# Side-chain replacements in a minibinder against NIF3

The site on NGG1p interacting factor NIF3 poses a problem of mixed chemistry. Its largely helical surface sets glutamates and lysines among a few nonpolar side chains, so a binder must accommodate both charges while competing with the water that surrounds them.

Target sequence: MFKIIFFCPLEDTEKVKNALFEIGAGKIGNYQECCFVTKGVGQFRPIVGATPSIGKVDKLEYVDEYKVEMVCKVELIETAIKALKKSHPYEEPAYEVYKIDIYGL

Starting binder, 94 residues: GESARERLRRLAGRLEEVEGRPDAVSPAGKEEFRALGEQALAAARELGKQSPKLRRRYEDAREAYEAFRSRKDSKKAAEASMRFLIEDLREVLQ

This is the structural model for those sequences.
Amino acid sequence: MFKIIFFCPLEDTEKVKNALFEIGAGKIGNYQECCFVTKGVGQFRPIVGATPSIGKVDKLEYVDEYKVEMVCKVELIETAIKALKKSHPYEEPAYEVYKIDIYGL
Amino acid sequence: GESARERLRRLAGRLEEVEGRPDAVSPAGKEEFRALGEQALAAARELGKQSPKLRRRYEDAREAYEAFRSRKDSKKAAEASMRFLIEDLREVLQ
Repeated sequence: MFKIIFFCPLEDTEKVKNALFEIGAGKIGNYQECCFVTKGVGQFRPIVGATPSIGKVDKLEYVDEYKVEMVCKVELIETAIKALKKSHPYEEPAYEVYKIDIYGL
Repeated sequence: GESARERLRRLAGRLEEVEGRPDAVSPAGKEEFRALGEQALAAARELGKQSPKLRRRYEDAREAYEAFRSRKDSKKAAEASMRFLIEDLREVLQ
């Protein structure tokens, strides 16, 4: 089992998480569309060579965003990552994948 | 003969035809899609030699092919993986 964590602008989050649910991510036992969402403020400073969707080189930017966490079966992880990249508004979305155990499932 | 770009365009069209069938995700449909996909990737790889931009697009298509090859637990996931490859191959053609 993997844990997928990604960061997404507020207005795009429903589209992205639903794209992941559609391919079968976010299933735990007899429950589907399972995730946890945390609202926060992301920050970044683009450097020379960046082509940012938001902001300018060498300007510290702050954006409201959701952090979304969900689980995904090992066999689905490659398809889930592609779905994330295809649906996410950024060309280079921020995401992480962790291998985890879910006891009892 | 047929250039790599012309070959990729033709194969992408054939992949779209297979993906559009009611039986696209049957064992026979998946095998037909797989065989065409390998040929399309070979053409995309040739185009990827022409520039860093095209190489990146080829690598995206290669990742989509590997996603298609992985096991799926629903018809929707299998269909999505086919669509992802077609989309990435079309990006190589742009």

All structures and effects of sequence changes described here come from computational prediction, not measurement. Each variant is made from and compared with the reference, the best design up to that point. Residues belong to the binder unless marked as the target's.

## Helix 4 and the approach to the preceding loop

Asp88Gln is expected to hurt severely. In the starting design, Asp88 on helix 4 forms salt bridges with target Lys82 and Lys86. Glutamine can form hydrogen bonds but has no charge, and the variant cannot be placed reliably on the target, which suggests that these lysines need an acidic partner.

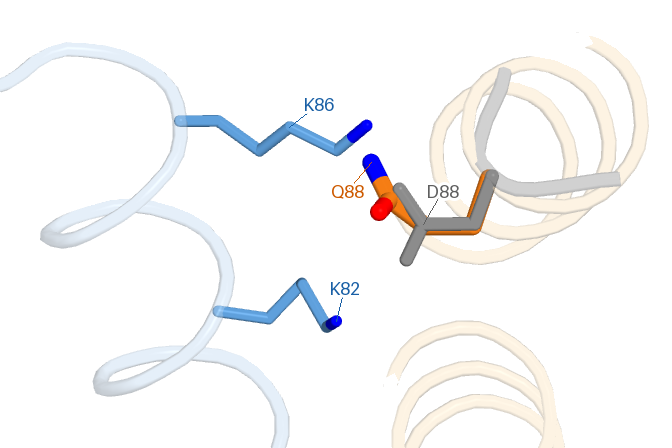
Asp88Gln is overlaid on the reference pose near target Lys82 and Lys86, with the old side chain gray, the new one orange and target residues blue. Only one of the repeated predictions is pictured each time, with dashes for its possible hydrogen bonds; the text goes by what most predictions agree on, which may be fewer bonds.

Arg69Lys/Asp73Gly is expected to hurt. Arg69 on helix 3 has no consistent target partner, whereas loop residue Asp73 pairs with target Lys73. Glycine removes that charge and may loosen the loop, a plausible cause of the uncertain docking, although neither replacement is tested alone.

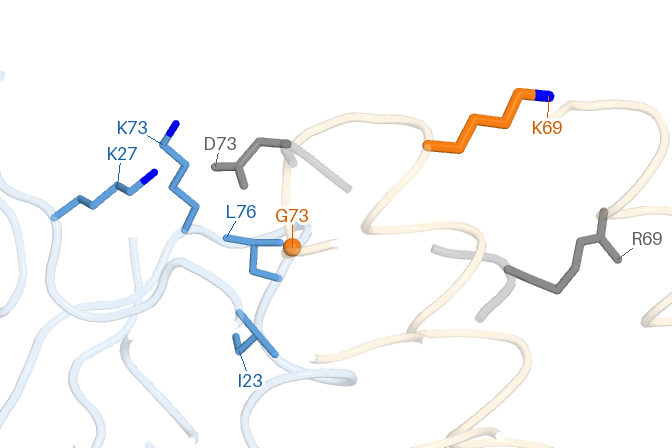
Arg69Lys/Asp73Gly is overlaid on the reference pose with target Ile23, Lys27, Lys73 and Leu76.

Glu87Ala/Asp88Leu is predicted to hurt greatly. Both original acids reach target Lys86, and Asp88 also reaches target Lys82. Nonpolar side chains cannot supply these salt bridges, which probably explains why no dependable binding arrangement emerges.

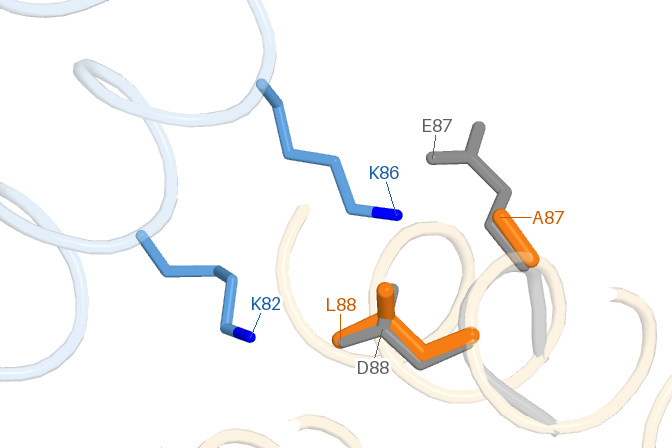
Glu87Ala/Asp88Leu is superimposed on the reference pose beside target Lys82 and Lys86.

Lys76Tyr/Glu87Trp is expected to hurt badly. On helix 4, Lys76 rests against target Glu22, and Glu87 pairs with target Lys86. With aromatic rings at both positions, the binder's placement is unresolved; lost charge or added bulk at either could be responsible.

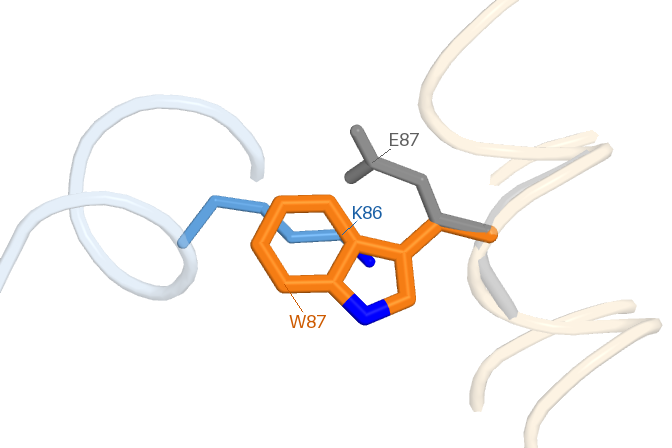
Glu87Trp is laid onto the reference pose next to target Lys86.

For Ser70Val/Ala80Ser, the expectation is that the pair hurts. Ser70 on helix 3 hydrogen-bonds to the backbone of target Glu75, while Ala80 on helix 4 only grazes target Ile23. Valine lacks a hydroxyl, and the new serine adds polarity near a nonpolar residue. Either could account for the poorly defined complex.

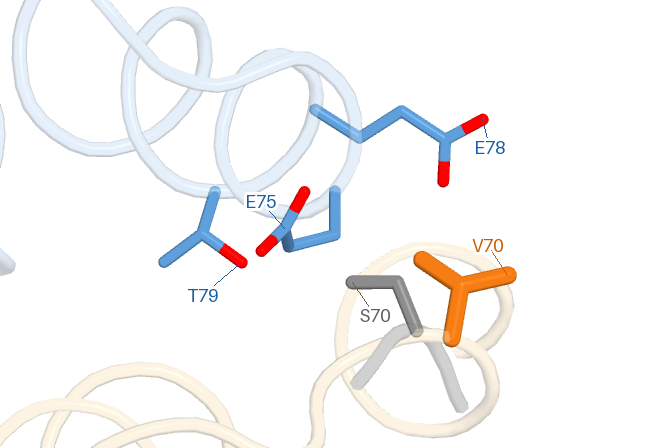
Ser70Val is overlaid on the reference pose with target Glu75, Glu78 and Thr79.

## Peripheral and nonpolar contacts of helices 3 and 4

Glu66Asp/Arg71His is expected to make little difference, and the reference stays. Either acid at position 66 just reaches target Glu78. Arg71 brushes target Glu75 and Leu76, and histidine retains only the former contact. Elsewhere, Ala77 takes over from Lys72 against target Thr79. These helix 3 replacements appear to exchange one set of marginal contacts for another.

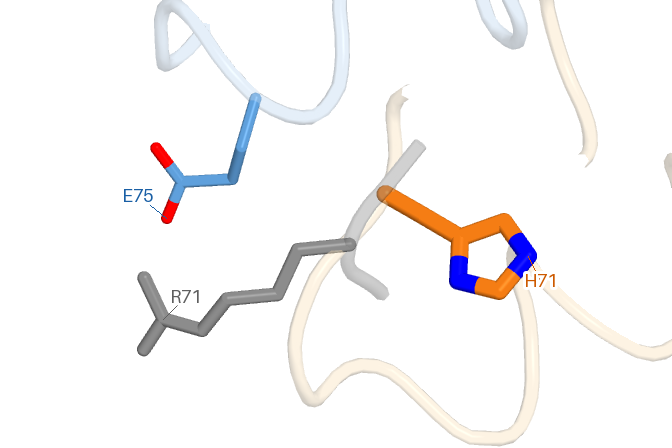
Arg71His is shown beside target Glu75.

Arg56His/Phe84Leu is expected to hurt substantially. Arg56 on helix 3 has only a glancing contact with target Glu91, but Phe84 on helix 4 lies against target Lys82, Ala83 and Lys86. A broad ring can cover the nonpolar stems of lysines, and leucine may cover them less well. This could explain the lack of a reliable pose, though Arg56His may contribute.

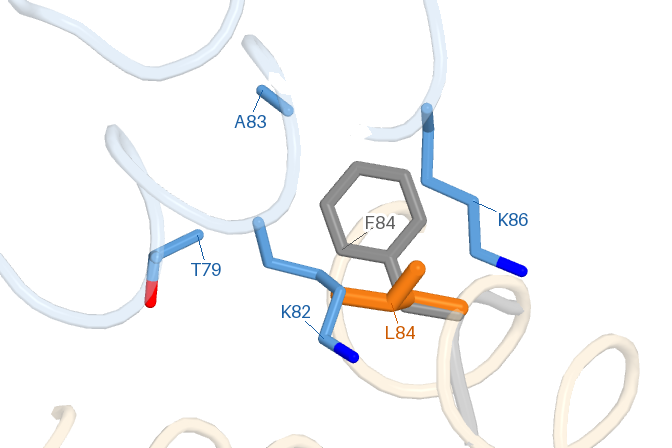
Phe84Leu is superimposed on the reference pose among target Thr79, Lys82, Ala83 and Lys86.

Ala77Ser is predicted to be about neutral and is not carried forward. Both side chains sit against target Ile23, so this helix 4 position seems to tolerate a hydroxyl on a small residue.

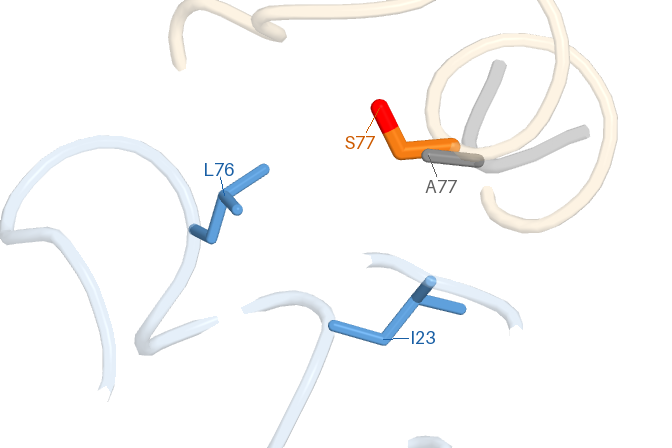
Ala77Ser is shown with target Ile23 and Leu76.

## The loop and its flanking helices

Lys72Trp/Lys76Asn is expected to hurt. Loop residue Lys72 lies against target Thr79, and Lys76 against target Glu22. The variant has no well-defined placement, perhaps because a rigid ring and a short amide substitute poorly for flexible, positive side chains near target acids.

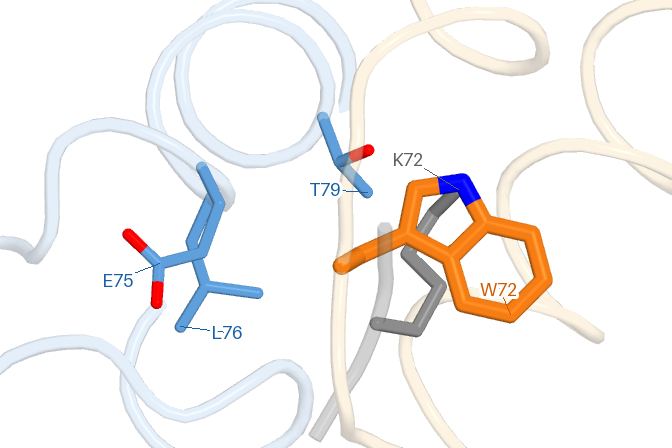
Lys72Trp is shown with target Glu75, Leu76 and Thr79.

Lys76Arg/Ala80Met is predicted to hurt as well. Arginine preserves the charge near target Glu22 but changes its shape, while methionine adds bulk where alanine skims target Ile23. The docking becomes uncertain, and the two effects cannot be separated.

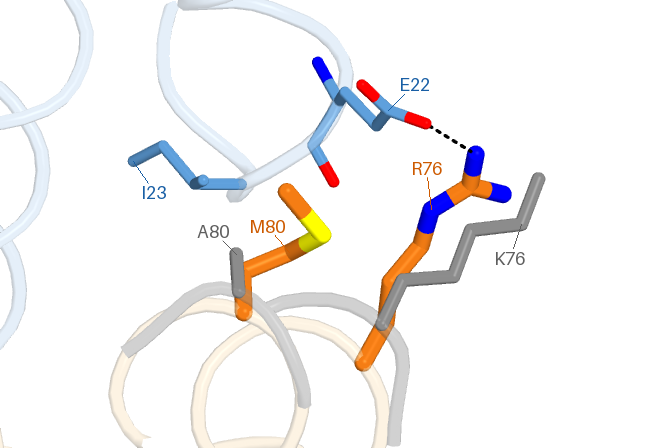
Lys76Arg/Ala80Met appears beside target Glu22 and Ile23.

On its own, Lys76Gly is expected to hurt. It removes the side chain that meets target Glu22 and leaves the binder without a dependable pose. Because glycine also favors helices less than lysine does, the cost may reflect both lost contact and a less stable helix 4.

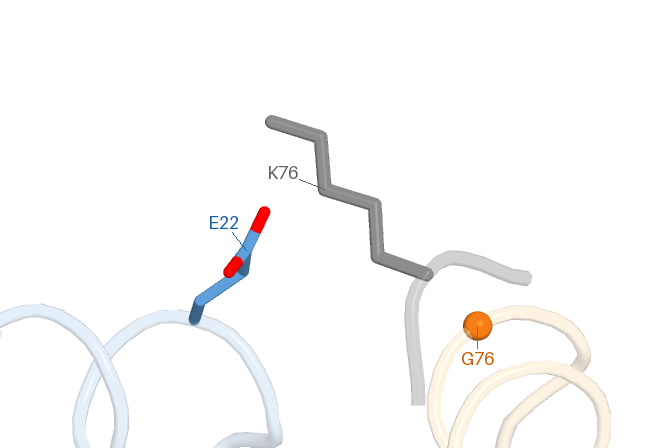
Lys76Gly is shown next to target Glu22.

Ala64Ser/Ser74His is expected to help, and this variant becomes the reference. On helix 3, Ser64 forms a hydrogen bond with target Lys82, which alanine scarcely reaches. In the loop, a faint contact between Ser74 and target Glu22 gives way to His74 lying against target Ile23 and Gly24. Lys72 also gains a hydrogen bond to target Thr79. Both replacements add contacts, so either may supply the benefit.

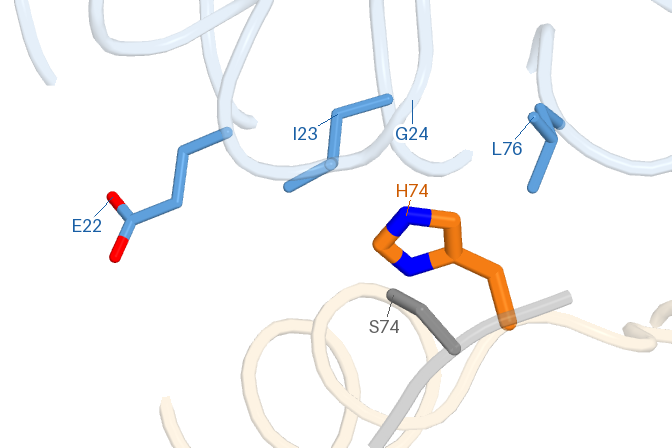
Ser74His is shown with target Glu22, Ile23, Gly24 and Leu76.

## The face opposite target residues 75 to 86

Asp60Glu is expected to hurt relative to the new reference. This helix 3 position keeps its backbone hydrogen bond to target Lys82 and adds a salt bridge to it. Farther away, Lys72 leaves target Thr79 for target Glu75, His74 meets target Leu76, and Asp73 no longer sits close to the like charge of target Glu75. These contacts do not explain the decline, and they show that an extra salt bridge need not improve a design.

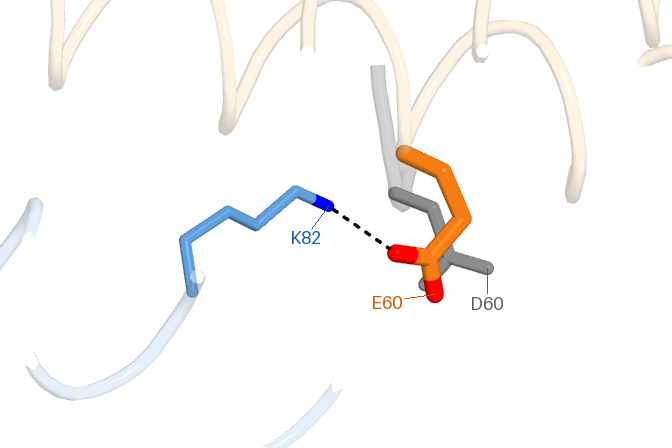
Asp60Glu is shown beside target Lys82.

Ala67His/Ala77Phe is predicted to hurt severely. Ala67 on helix 3 fits against target Glu78, and Ala77 against target Ile23. With rings replacing both methyl groups, no reliable complex emerges. Crowding is a reasonable inference, consistent with the tolerance for serine at position 77, but it could arise at either site.

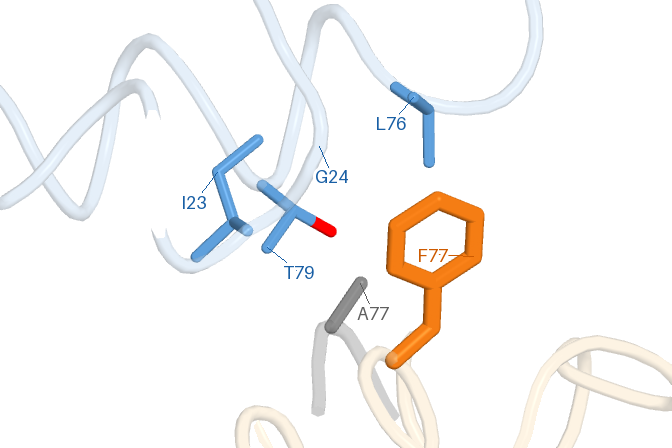
Ala77Phe is shown among target Ile23, Gly24, Leu76 and Thr79.

Arg71Val is expected to help greatly and is carried forward. Arginine makes only light contact with target Glu75, and valine only light contact with target Glu75 and Thr79. His74 gains contact with target Leu76, Lys72 loses its hold on target Thr79, and Asp73 is no longer close to target Glu75. The same shifts accompany the unfavorable Asp60Glu, so they do not account for the gain. A compact nonpolar side chain may simply fit better here.

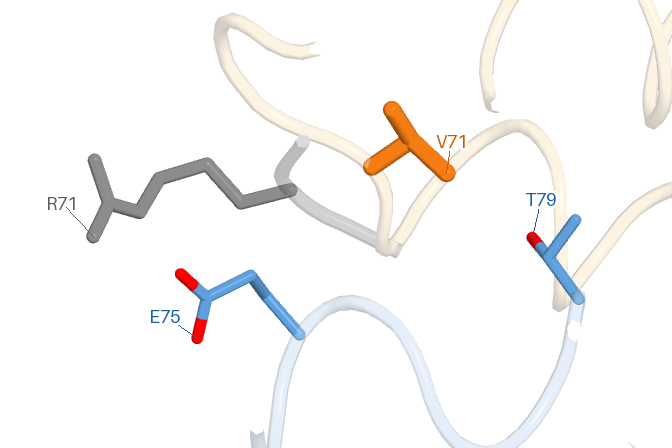
Arg71Val appears with target Glu75 and Thr79.

Together, Ala67Gly/Asp88Glu are expected to help, giving a new reference. Glycine reduces alanine's packing against target Glu78 and Thr79 to a light touch. Glu88 keeps the salt bridges to target Lys82 and Lys86 and now also lies along both residues. Ser70 and His74 gain hydrogen bonds to target Glu75 and Lys72 settles against it, while Ser64 loses its bond to target Lys82. Longer reach at 88 or extra room at 67 may improve the seating.

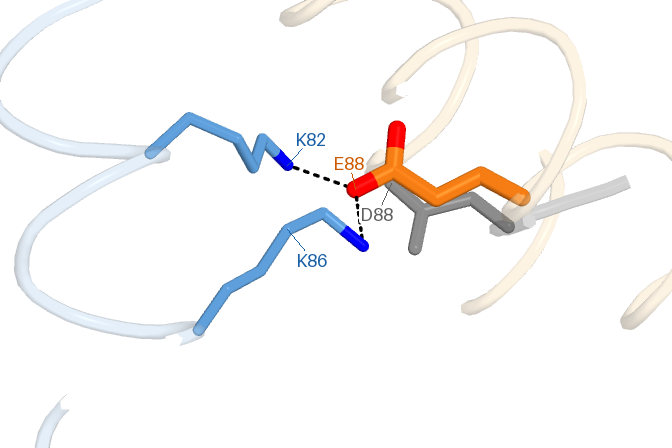
Asp88Glu is shown with target Lys82 and Lys86.

His74Lys/Glu88Tyr is expected to hurt sharply, so the reference is unchanged. It replaces the histidine that hydrogen-bonds to target Glu75 and adjoins target Leu76, along with the acid bridging target Lys82 and Lys86. The binder can no longer be placed with confidence. This fits the other variants that remove the charge at 88, although His74Lys may add to the cost.

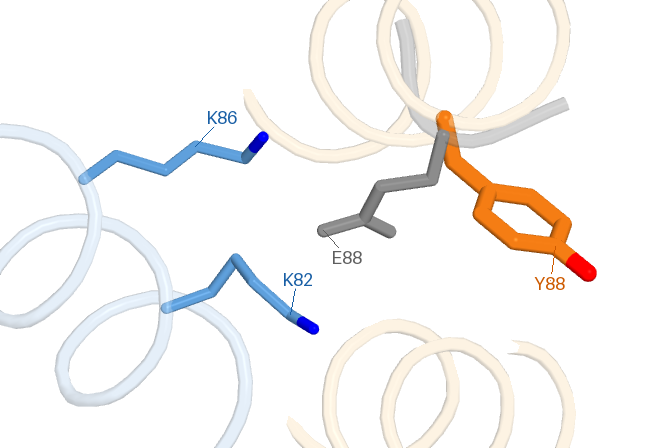
Glu88Tyr is overlaid on the reference pose beside target Lys82 and Lys86.

## The interface as a whole

The best design overall carries Ala64Ser/Ala67Gly/Arg71Val/Ser74His/Asp88Glu. These replacements are expected to help greatly relative to the start, and the interface is predicted with confidence.

Final binder: GESARERLRRLAGRLEEVEGRPDAVSPAGKEEFRALGEQALAAARELGKQSPKLRRRYEDARESYEGFRSVKDHKKAAEASMRFLIEELREVLQ

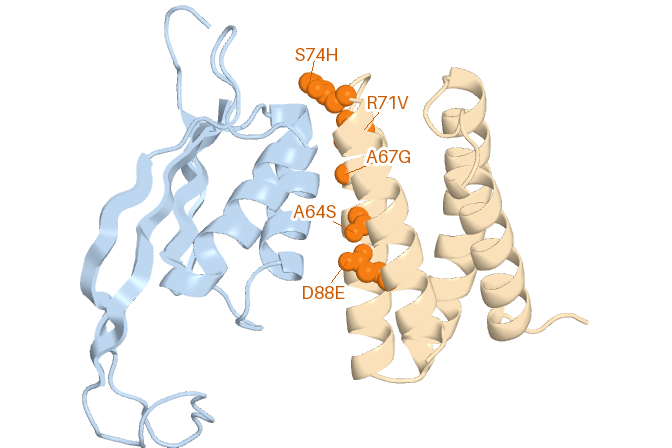
The final complex is shown with the target pale blue, the binder pale orange and the side chains that differ from the start as orange spheres.

The predictions favor a binder that surrounds target Lys82 and Lys86 with acids and nonpolar contact. The clearest preference is a negative charge at position 88, glutamate in the best design. Glu63 and Glu87 supply further salt bridges, Asp60 adds a backbone hydrogen bond, and Phe84 covers both lysines along with target Thr79 and Ala83. Support for keeping Glu87 and Phe84 comes only from their contacts and from paired replacements.

Around target Glu75 and Leu76, the favored arrangement has a hydroxyl at 70, a compact valine at 71 and a histidine at 74 that can both pack and hydrogen-bond; of these, only valine's benefit is isolated. Small residues appear to suit positions 67 and 77, while Asp73 and Lys76 are best retained.

The predictions argue against neutralizing position 88, lengthening Asp60 to glutamate, reducing Lys76 to glycine, or placing rings at both 67 and 77.